Q: A lone tryptophan keeps company with arginines at this mostly helical site on the target, an acylphosphatase from Nevskiaceae.

The target sequence is: MSKSYRFVVTGRVQGVFFRRATQQRALQAGLDGWVRNRTDGAVEGRVCAADAAALDAFRTWLLRGPDRAQVQALQWEDCEDHLEPGFEVRG

The starting nanobody is: QVQLVESGGGLVQPGGSLRLSCAASGFTFRDSLMTWVRQAPGKGPEWIAVIWREVSDTRTDSTKGRFTISRDNAKNTLYLQMTSLKPEDTALYYCAKLDALSEEIEYRGPGTQVTVSS

The two are predicted to dock like this:
Amino acid sequence: MSKSYRFVVTGRVQGVFFRRATQQRALQAGLDGWVRNRTDGAVEGRVCAADAAALDAFRTWLLRGPDRAQVQALQWEDCEDHLEPGFEVRG
Amino acid sequence: QVQLVESGGGLVQPGGSLRLSCAASGFTFRDSLMTWVRQAPGKGPEWIAVIWREVSDTRTDSTKGRFTISRDNAKNTLYLQMTSLKPEDTALYYCAKLDALSEEIEYRGPGTQVTVSS
Repeated sequence: MSKSYRFVVTGRVQGVFFRRATQQRALQAGLDGWVRNRTDGAVEGRVCAADAAALDAFRTWLLRGPDRAQVQALQWEDCEDHLEPGFEVRG
Repeated sequence: QVQLVESGGGLVQPGGSLRLSCAASGFTFRDSLMTWVRQAPGKGPEWIAVIWREVSDTRTDSTKGRFTISRDNAKNTLYLQMTSLKPEDTALYYCAKLDALSEEIEYRGPGTQVTVSS
């Protein structure tokens, strides 16, 4: 019943509170997964929930990000990752 | 008073193209989160694409590569460029302003009908 997605956000997205803001939004929406900075400057992660509307809202939020972010592109793809409960920031 | 008014729909043959327009007023358009949604008879609403400033995200796989959302902030107008139209694209198309905090539809227009038929 749960759906899992991988996401990649590019633009001015590191050093702007993006990972913590993502965690806050995900926890508020009851989403499981993780988010981390990539060495190429992107932010990436995984997200999982049974609630399709919650996933859609989270995807829409990623287009905007926190106020200081300047998102230039969002990649969003189905995946089959096993995700632990909760939403964590990984490096 | 927020207003969203769609135009550009009509009857078109399969393989044709249309550009839908959504004239916006009553809010700061350039800093708005906007979307196109279509509603076919007997089906649930289908979220086509979302745009924030100049960043867009296609939500419906069947229209990916054929439909493009865009905006002109100088004219307060949202667009949906549709190409390679198919009978299954027949629907009422409406634009909507999403609330930035909840990401839910805050305002929508009455829509413009697109009918694809030979």

How do they meet?

A: All structures here, and all gains or losses in binding, are computed predictions that no experiment has checked. Numbering is sequential along each chain and follows no antibody scheme. The binder's CDR2 gathers around target Leu63, Leu33 of CDR1 rests on target Thr60, and CDR3 reaches that tryptophan, Trp61. Each variant is compared with the reference, the best design so far.

Q: What does the swap D57G do in CDR2?

A: It ranks far lower. Binder Asp57 forms a salt bridge with target Arg59 and lies against Leu63. Glycine has no side chain for either job, which may explain the drop, though the variant has no reliable pose to inspect.

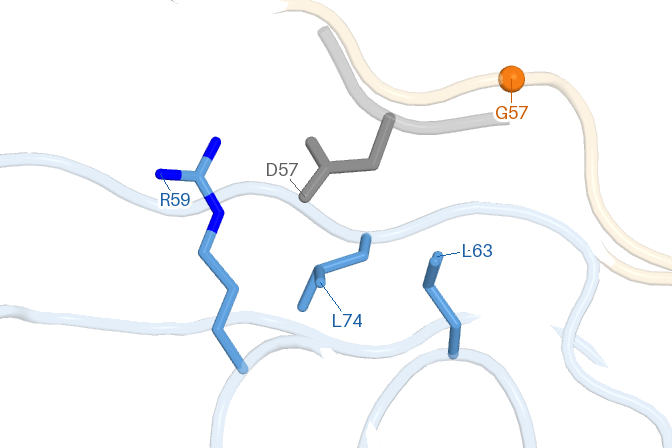
D57G is laid onto the reference pose, with the old side chain gray, the new residue orange, and target Arg59, Leu63 and Leu74 blue. Throughout, dashed lines are the polar contacts of just the one model drawn; the discussion ignores those that don't recur across predictions.

Q: And V55Y, in the same loop?

A: This also ranks far lower. Binder Val55 sits against Val71 and Gln72 on a target strand. Tyrosine's placement is uncertain, but its ring may be too large for that spot.

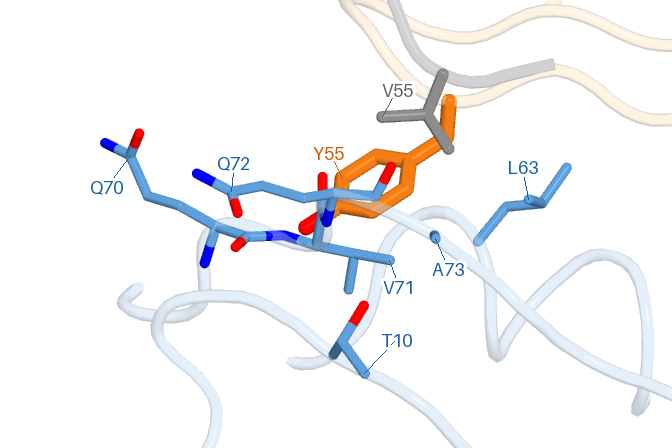
V55Y is overlaid on the reference pose near target Leu63, Val71 and Gln72.

Q: How about L33S together with R59D?

A: The pair ranks much lower. In the reference, binder Leu33 touches target Thr60, while binder Arg59 in CDR2 hydrogen-bonds to that threonine and leans on the target's own Arg59 despite their like charges. No dependable pose emerges, and the blame cannot be divided between the swaps.

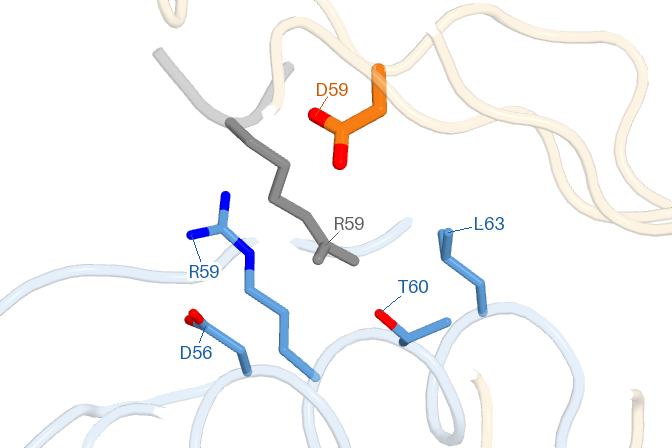
R59D is shown on the reference pose with target Asp56, Arg59 and Thr60.

Q: What happens with D57F?

A: It ranks lower. Phenylalanine could in principle pack against target Leu63, but it cannot replace the salt bridge to target Arg59. Where the ring settles is unclear.

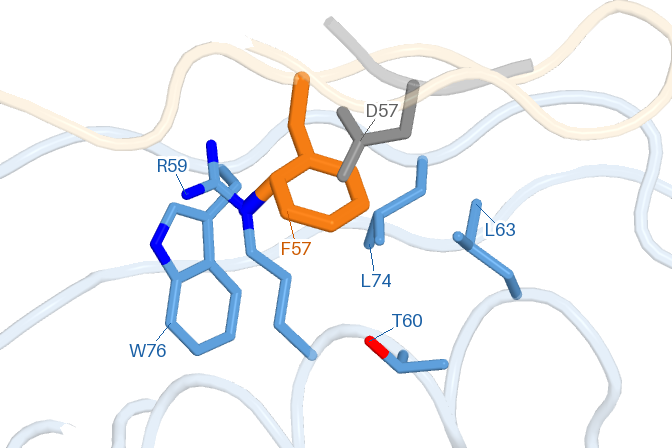
D57F appears with target Arg59, Leu63, Leu74 and Trp76.

Q: And R59N by itself?

A: That variant falls far lower, with no trustworthy pose. Asparagine removes the positive charge beside target Arg59, but it is much shorter. The binder arginine's packing and its hydrogen bond to target Thr60 seem to outweigh any repulsion.

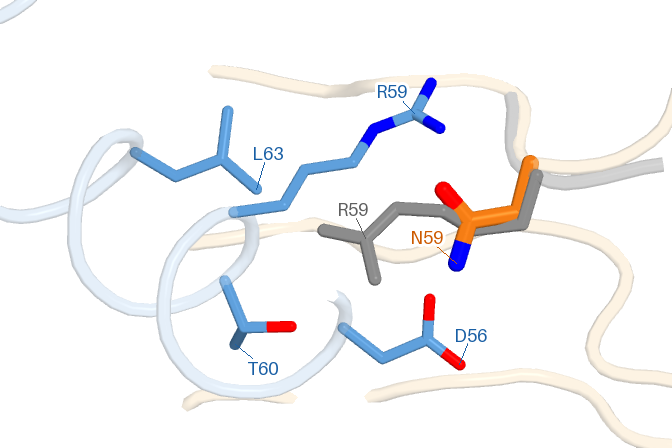
R59N is placed on the reference pose beside target Asp56, Arg59 and Thr60.

Q: What does W52Q do?

A: It ranks far lower. Binder Trp52, in CDR2, lies against target Leu63 and Arg64. Glutamine's contacts are unresolved, but it probably cannot supply the broad surface that an indole ring offers those side chains.

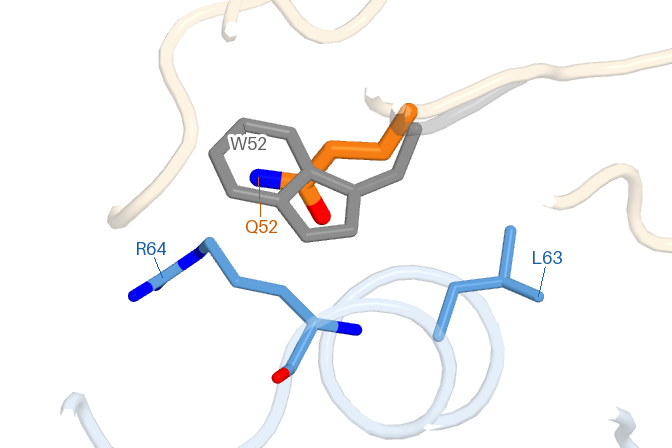
W52Q is superimposed on the reference pose by target Leu63 and Arg64.

Q: Suppose D57W and R59W come together?

A: The result ranks far lower and cannot be placed reliably. The replaced residues supply the salt bridge to target Arg59 and the hydrogen bond to target Thr60. Lost polar pairing, added bulk or both could be responsible.

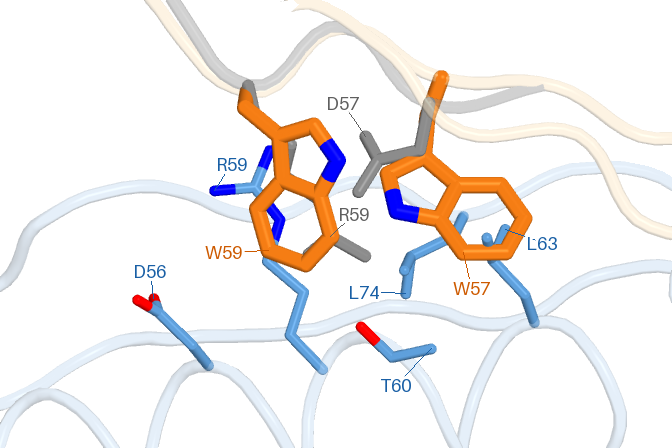
D57W and R59W are laid onto the reference pose near target Arg59, Thr60 and Leu63.

Q: How does W52I fare?

A: Far lower than the reference, again without a firm pose. Isoleucine is hydrophobic, yet it fails as glutamine does. This suggests that covering target Leu63 and Arg64 depends on tryptophan's size and flat shape.

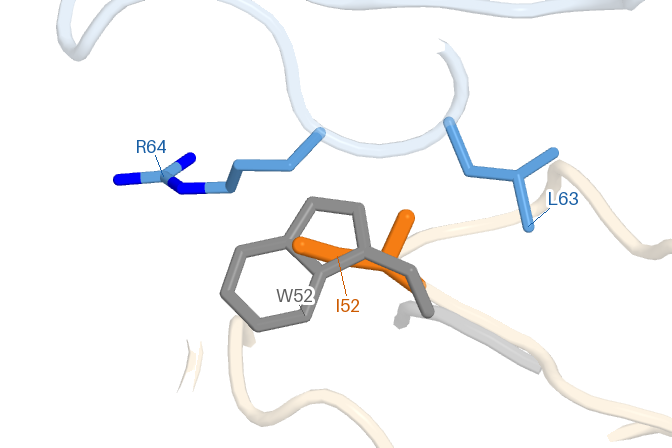
W52I is shown with target Leu63 and Arg64.

Q: What about D57Y with R59D?

A: Together they rank far lower. An aspartate at binder position 59 might look like a partner for target Arg59, but the variant gives up both the existing salt bridge and the arginine that reaches target Thr60. Its own geometry is too uncertain to show any replacement.

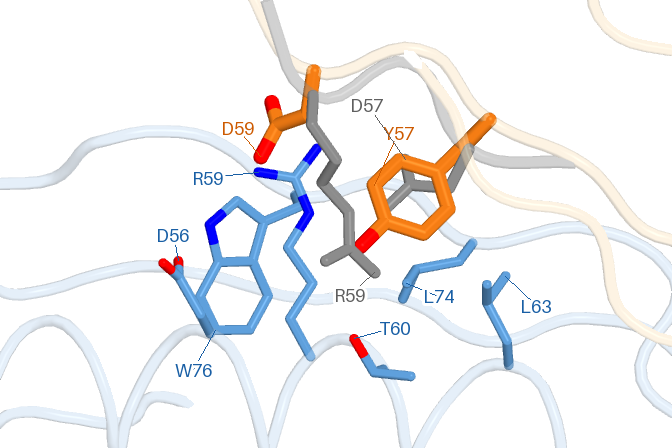
D57Y and R59D are overlaid on the reference pose with target Asp56, Arg59, Thr60 and Leu63.

Q: In CDR3, what does E103W do?

A: It ranks much lower. Binder Glu103 forms salt bridges with target Arg25 and Arg64 and rests against Ala57, Thr60 and Trp61. Tryptophan drops the charge and may be too bulky there, though no clear pose confirms this.

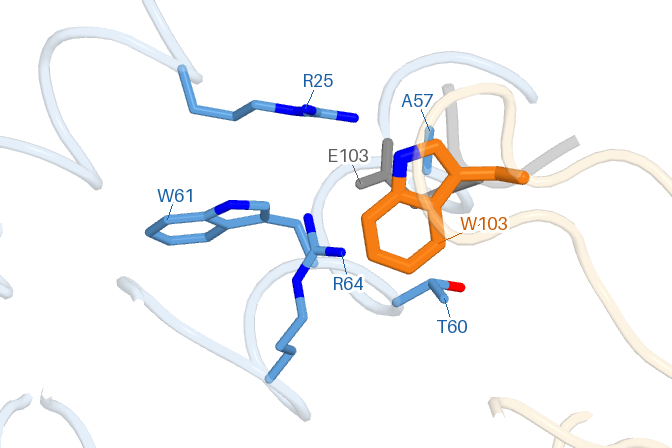
E103W appears among target Arg25, Ala57, Thr60, Trp61 and Arg64.

Q: And E103D?

A: This one ranks lower. Aspartate keeps the charge but is a carbon shorter, so it may reach the target's arginines and the surface by Trp61 less well. Its contacts remain uncertain.

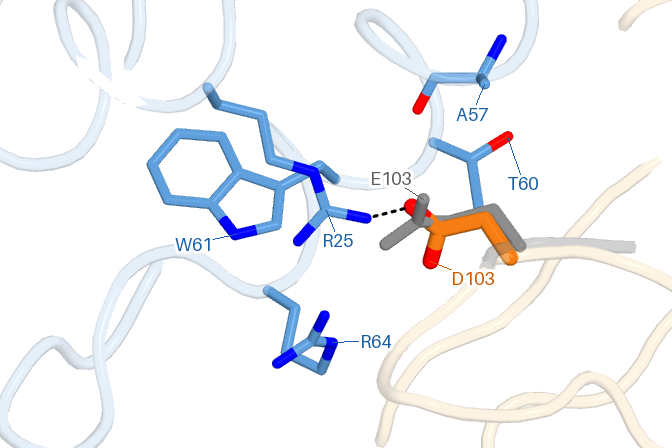
E103D is drawn with target Arg25, Trp61 and Arg64.

Q: What comes of L101A plus E103S?

A: The variant ranks higher and becomes the reference, carrying both swaps forward. Binder Leu101 only grazes target Arg25, whereas Ala101 makes a backbone hydrogen bond to it. Ser103 still touches target Ala57 and Thr60 but loses Trp61 and the salt bridges. Those bridges appear dispensable in this setting, although neither swap can take the credit alone.

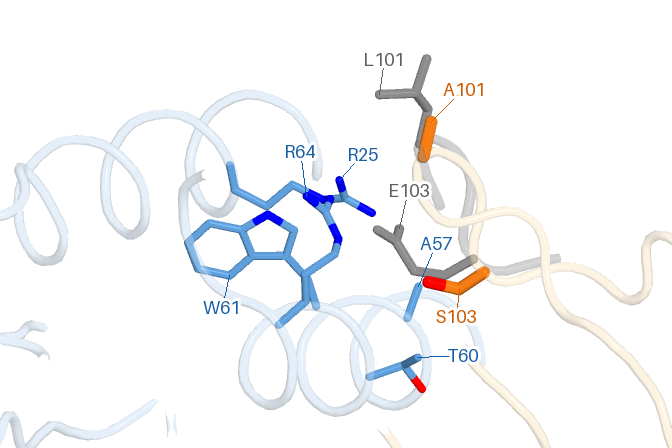
L101A and E103S are shown with target Arg25, Ala57, Thr60, Trp61 and Arg64.

Q: From there, what about W52D with S103L?

A: That combination ranks lower and has no settled pose. It removes the binder's ring from target Leu63 and Arg64 while enlarging the residue beside Ala57 and Thr60. Earlier swaps at position 52 make the lost tryptophan a plausible cause, but the pair does not isolate either effect.

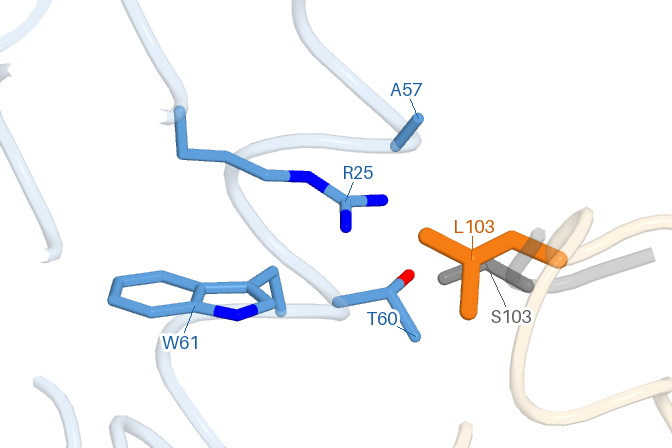
S103L is shown beside target Arg25, Ala57, Thr60 and Trp61.

Q: And D57Y alone?

A: It ranks far lower. Tyrosine cannot be positioned with confidence, and its hydroxyl is presumably a poor substitute for the carboxylate that pairs with target Arg59.

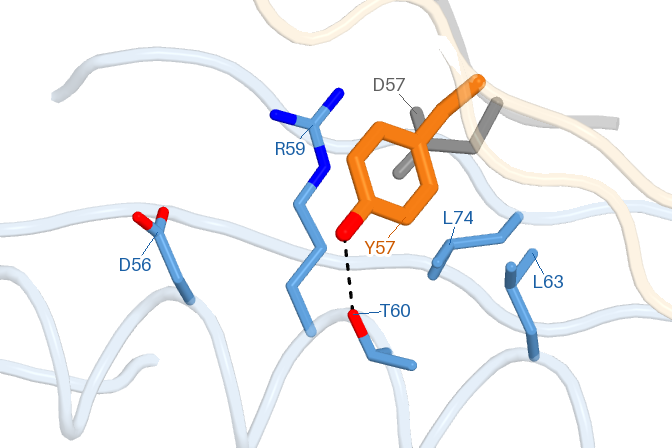
D57Y appears with target Arg59, Leu63 and Leu74.

Q: What if D57Y comes with S103F?

A: The ranking is again far lower, and the pose unclear. The salt bridge to target Arg59 is given up, and a ring replaces the serine by target Ala57 and Thr60. Since D57Y alone does so badly, this says little about phenylalanine.

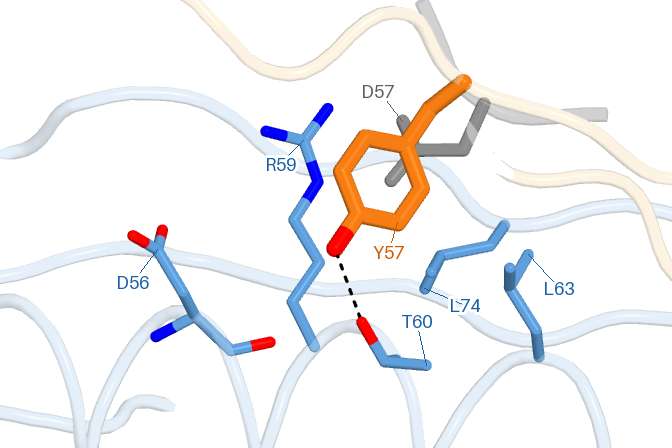
D57Y is drawn near target Asp56, Arg59, Thr60 and Leu63.

Q: What does E104G do in CDR3?

A: It ranks far higher and is kept in the new reference. Neither glutamate nor glycine at binder position 104 holds a steady contact with the target, but neighbouring Ser103 gains a hydrogen bond to the backbone of target Ala57. Glycine's flexibility or the removal of a charge may let the loop settle better. Direct contacts at position 104 do not explain the gain.

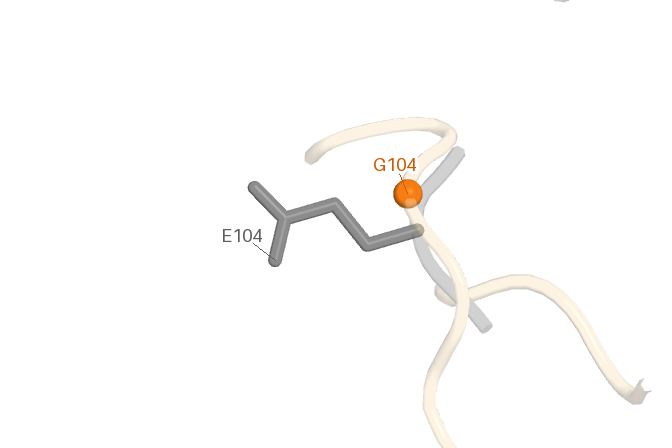
E104G is shown with no target residue near enough to draw.

Q: How does S103L do on this background?

A: It ranks higher, so it too joins the reference. Binder Leu103 gives up serine's hydrogen bond, keeps its contact with target Ala57 and Thr60, and extends to Arg25 and Trp61. The wider nonpolar packing probably more than repays the lost bond. The same swap ranks lower alongside W52D and without Gly104, which shows how little a pair reveals about one member.

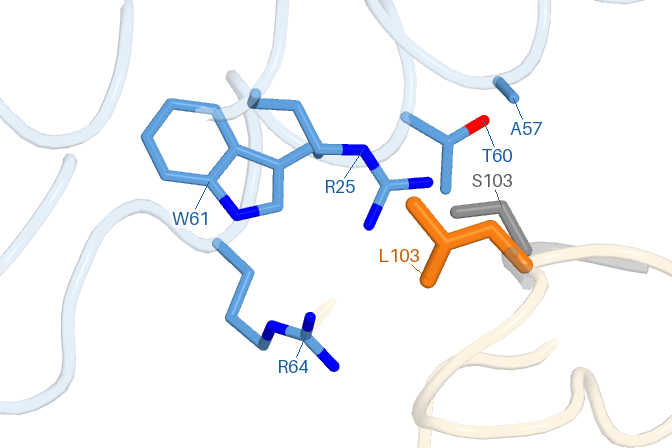
S103L appears among target Arg25, Ala57, Thr60, Trp61 and Arg64.

Q: And L103I?

A: Isoleucine ranks far lower. It still meets target Ala57, Thr60 and Trp61 but no longer reaches Arg25. Elsewhere, binder Ala100 trades its backbone hydrogen bond to target Arg64 for simple packing, binder Val55 loses touch with target Leu63, and binder Arg59 gains packing against target Thr60. Branching nearer the backbone may shift the loop, and the rest of the interface with it.

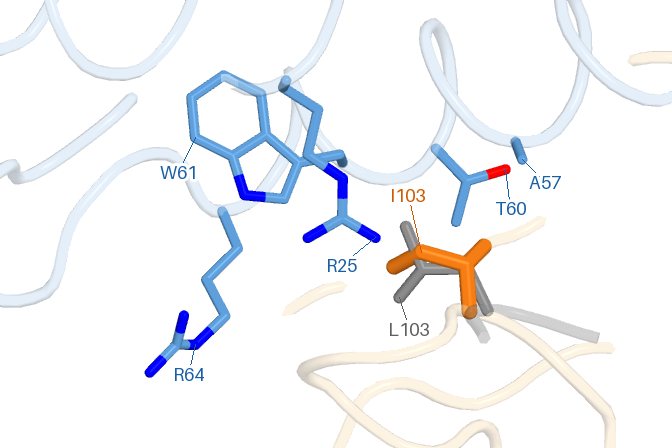
L103I is shown with target Arg25, Ala57, Thr60, Trp61 and Arg64.

Q: Which design ranks highest overall?

A: The one that differs from the start by L101A, E103L and E104G. It ranks far higher than the starting nanobody, and its interface is predicted with confidence.

Its sequence is: QVQLVESGGGLVQPGGSLRLSCAASGFTFRDSLMTWVRQAPGKGPEWIAVIWREVSDTRTDSTKGRFTISRDNAKNTLYLQMTSLKPEDTALYYCAKLDAASLGIEYRGPGTQVTVSS

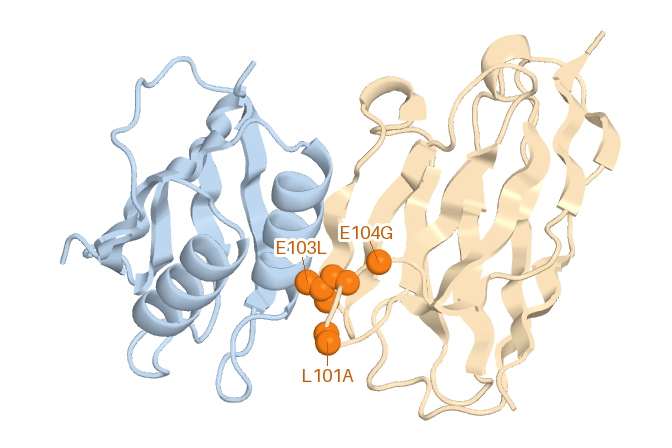
The whole final complex shows the target in pale blue and the binder in pale orange, with side chains that differ from the start as orange spheres.

Q: So what does this target want from a binder?

A: In CDR2, the predictions favor a broad aromatic Trp52 over target Leu63 and Arg64, a compact Val55 by target Leu63 and Gln72, an acidic Asp57 paired with target Arg59, and a long Arg59 that hydrogen-bonds to target Thr60. Binder Leu33, Val50 and the backbone of Thr58 add contacts, though none is varied alone.

In CDR3, they favor leucine at position 103 against target Arg25, Ala57, Thr60 and Trp61, with glycine at 104. Binder Ala100 and Ala101 supply backbone hydrogen bonds to target Arg64 and Arg25, respectively.

They disfavor removing the acid at binder position 57, shrinking Trp52, shortening Arg59, putting tyrosine at 55, or placing tryptophan, aspartate or isoleucine at 103. Despite the site's arginines, charge alone is a poor guide to predicted binding, and the reach and shape of each side chain appear to matter as much.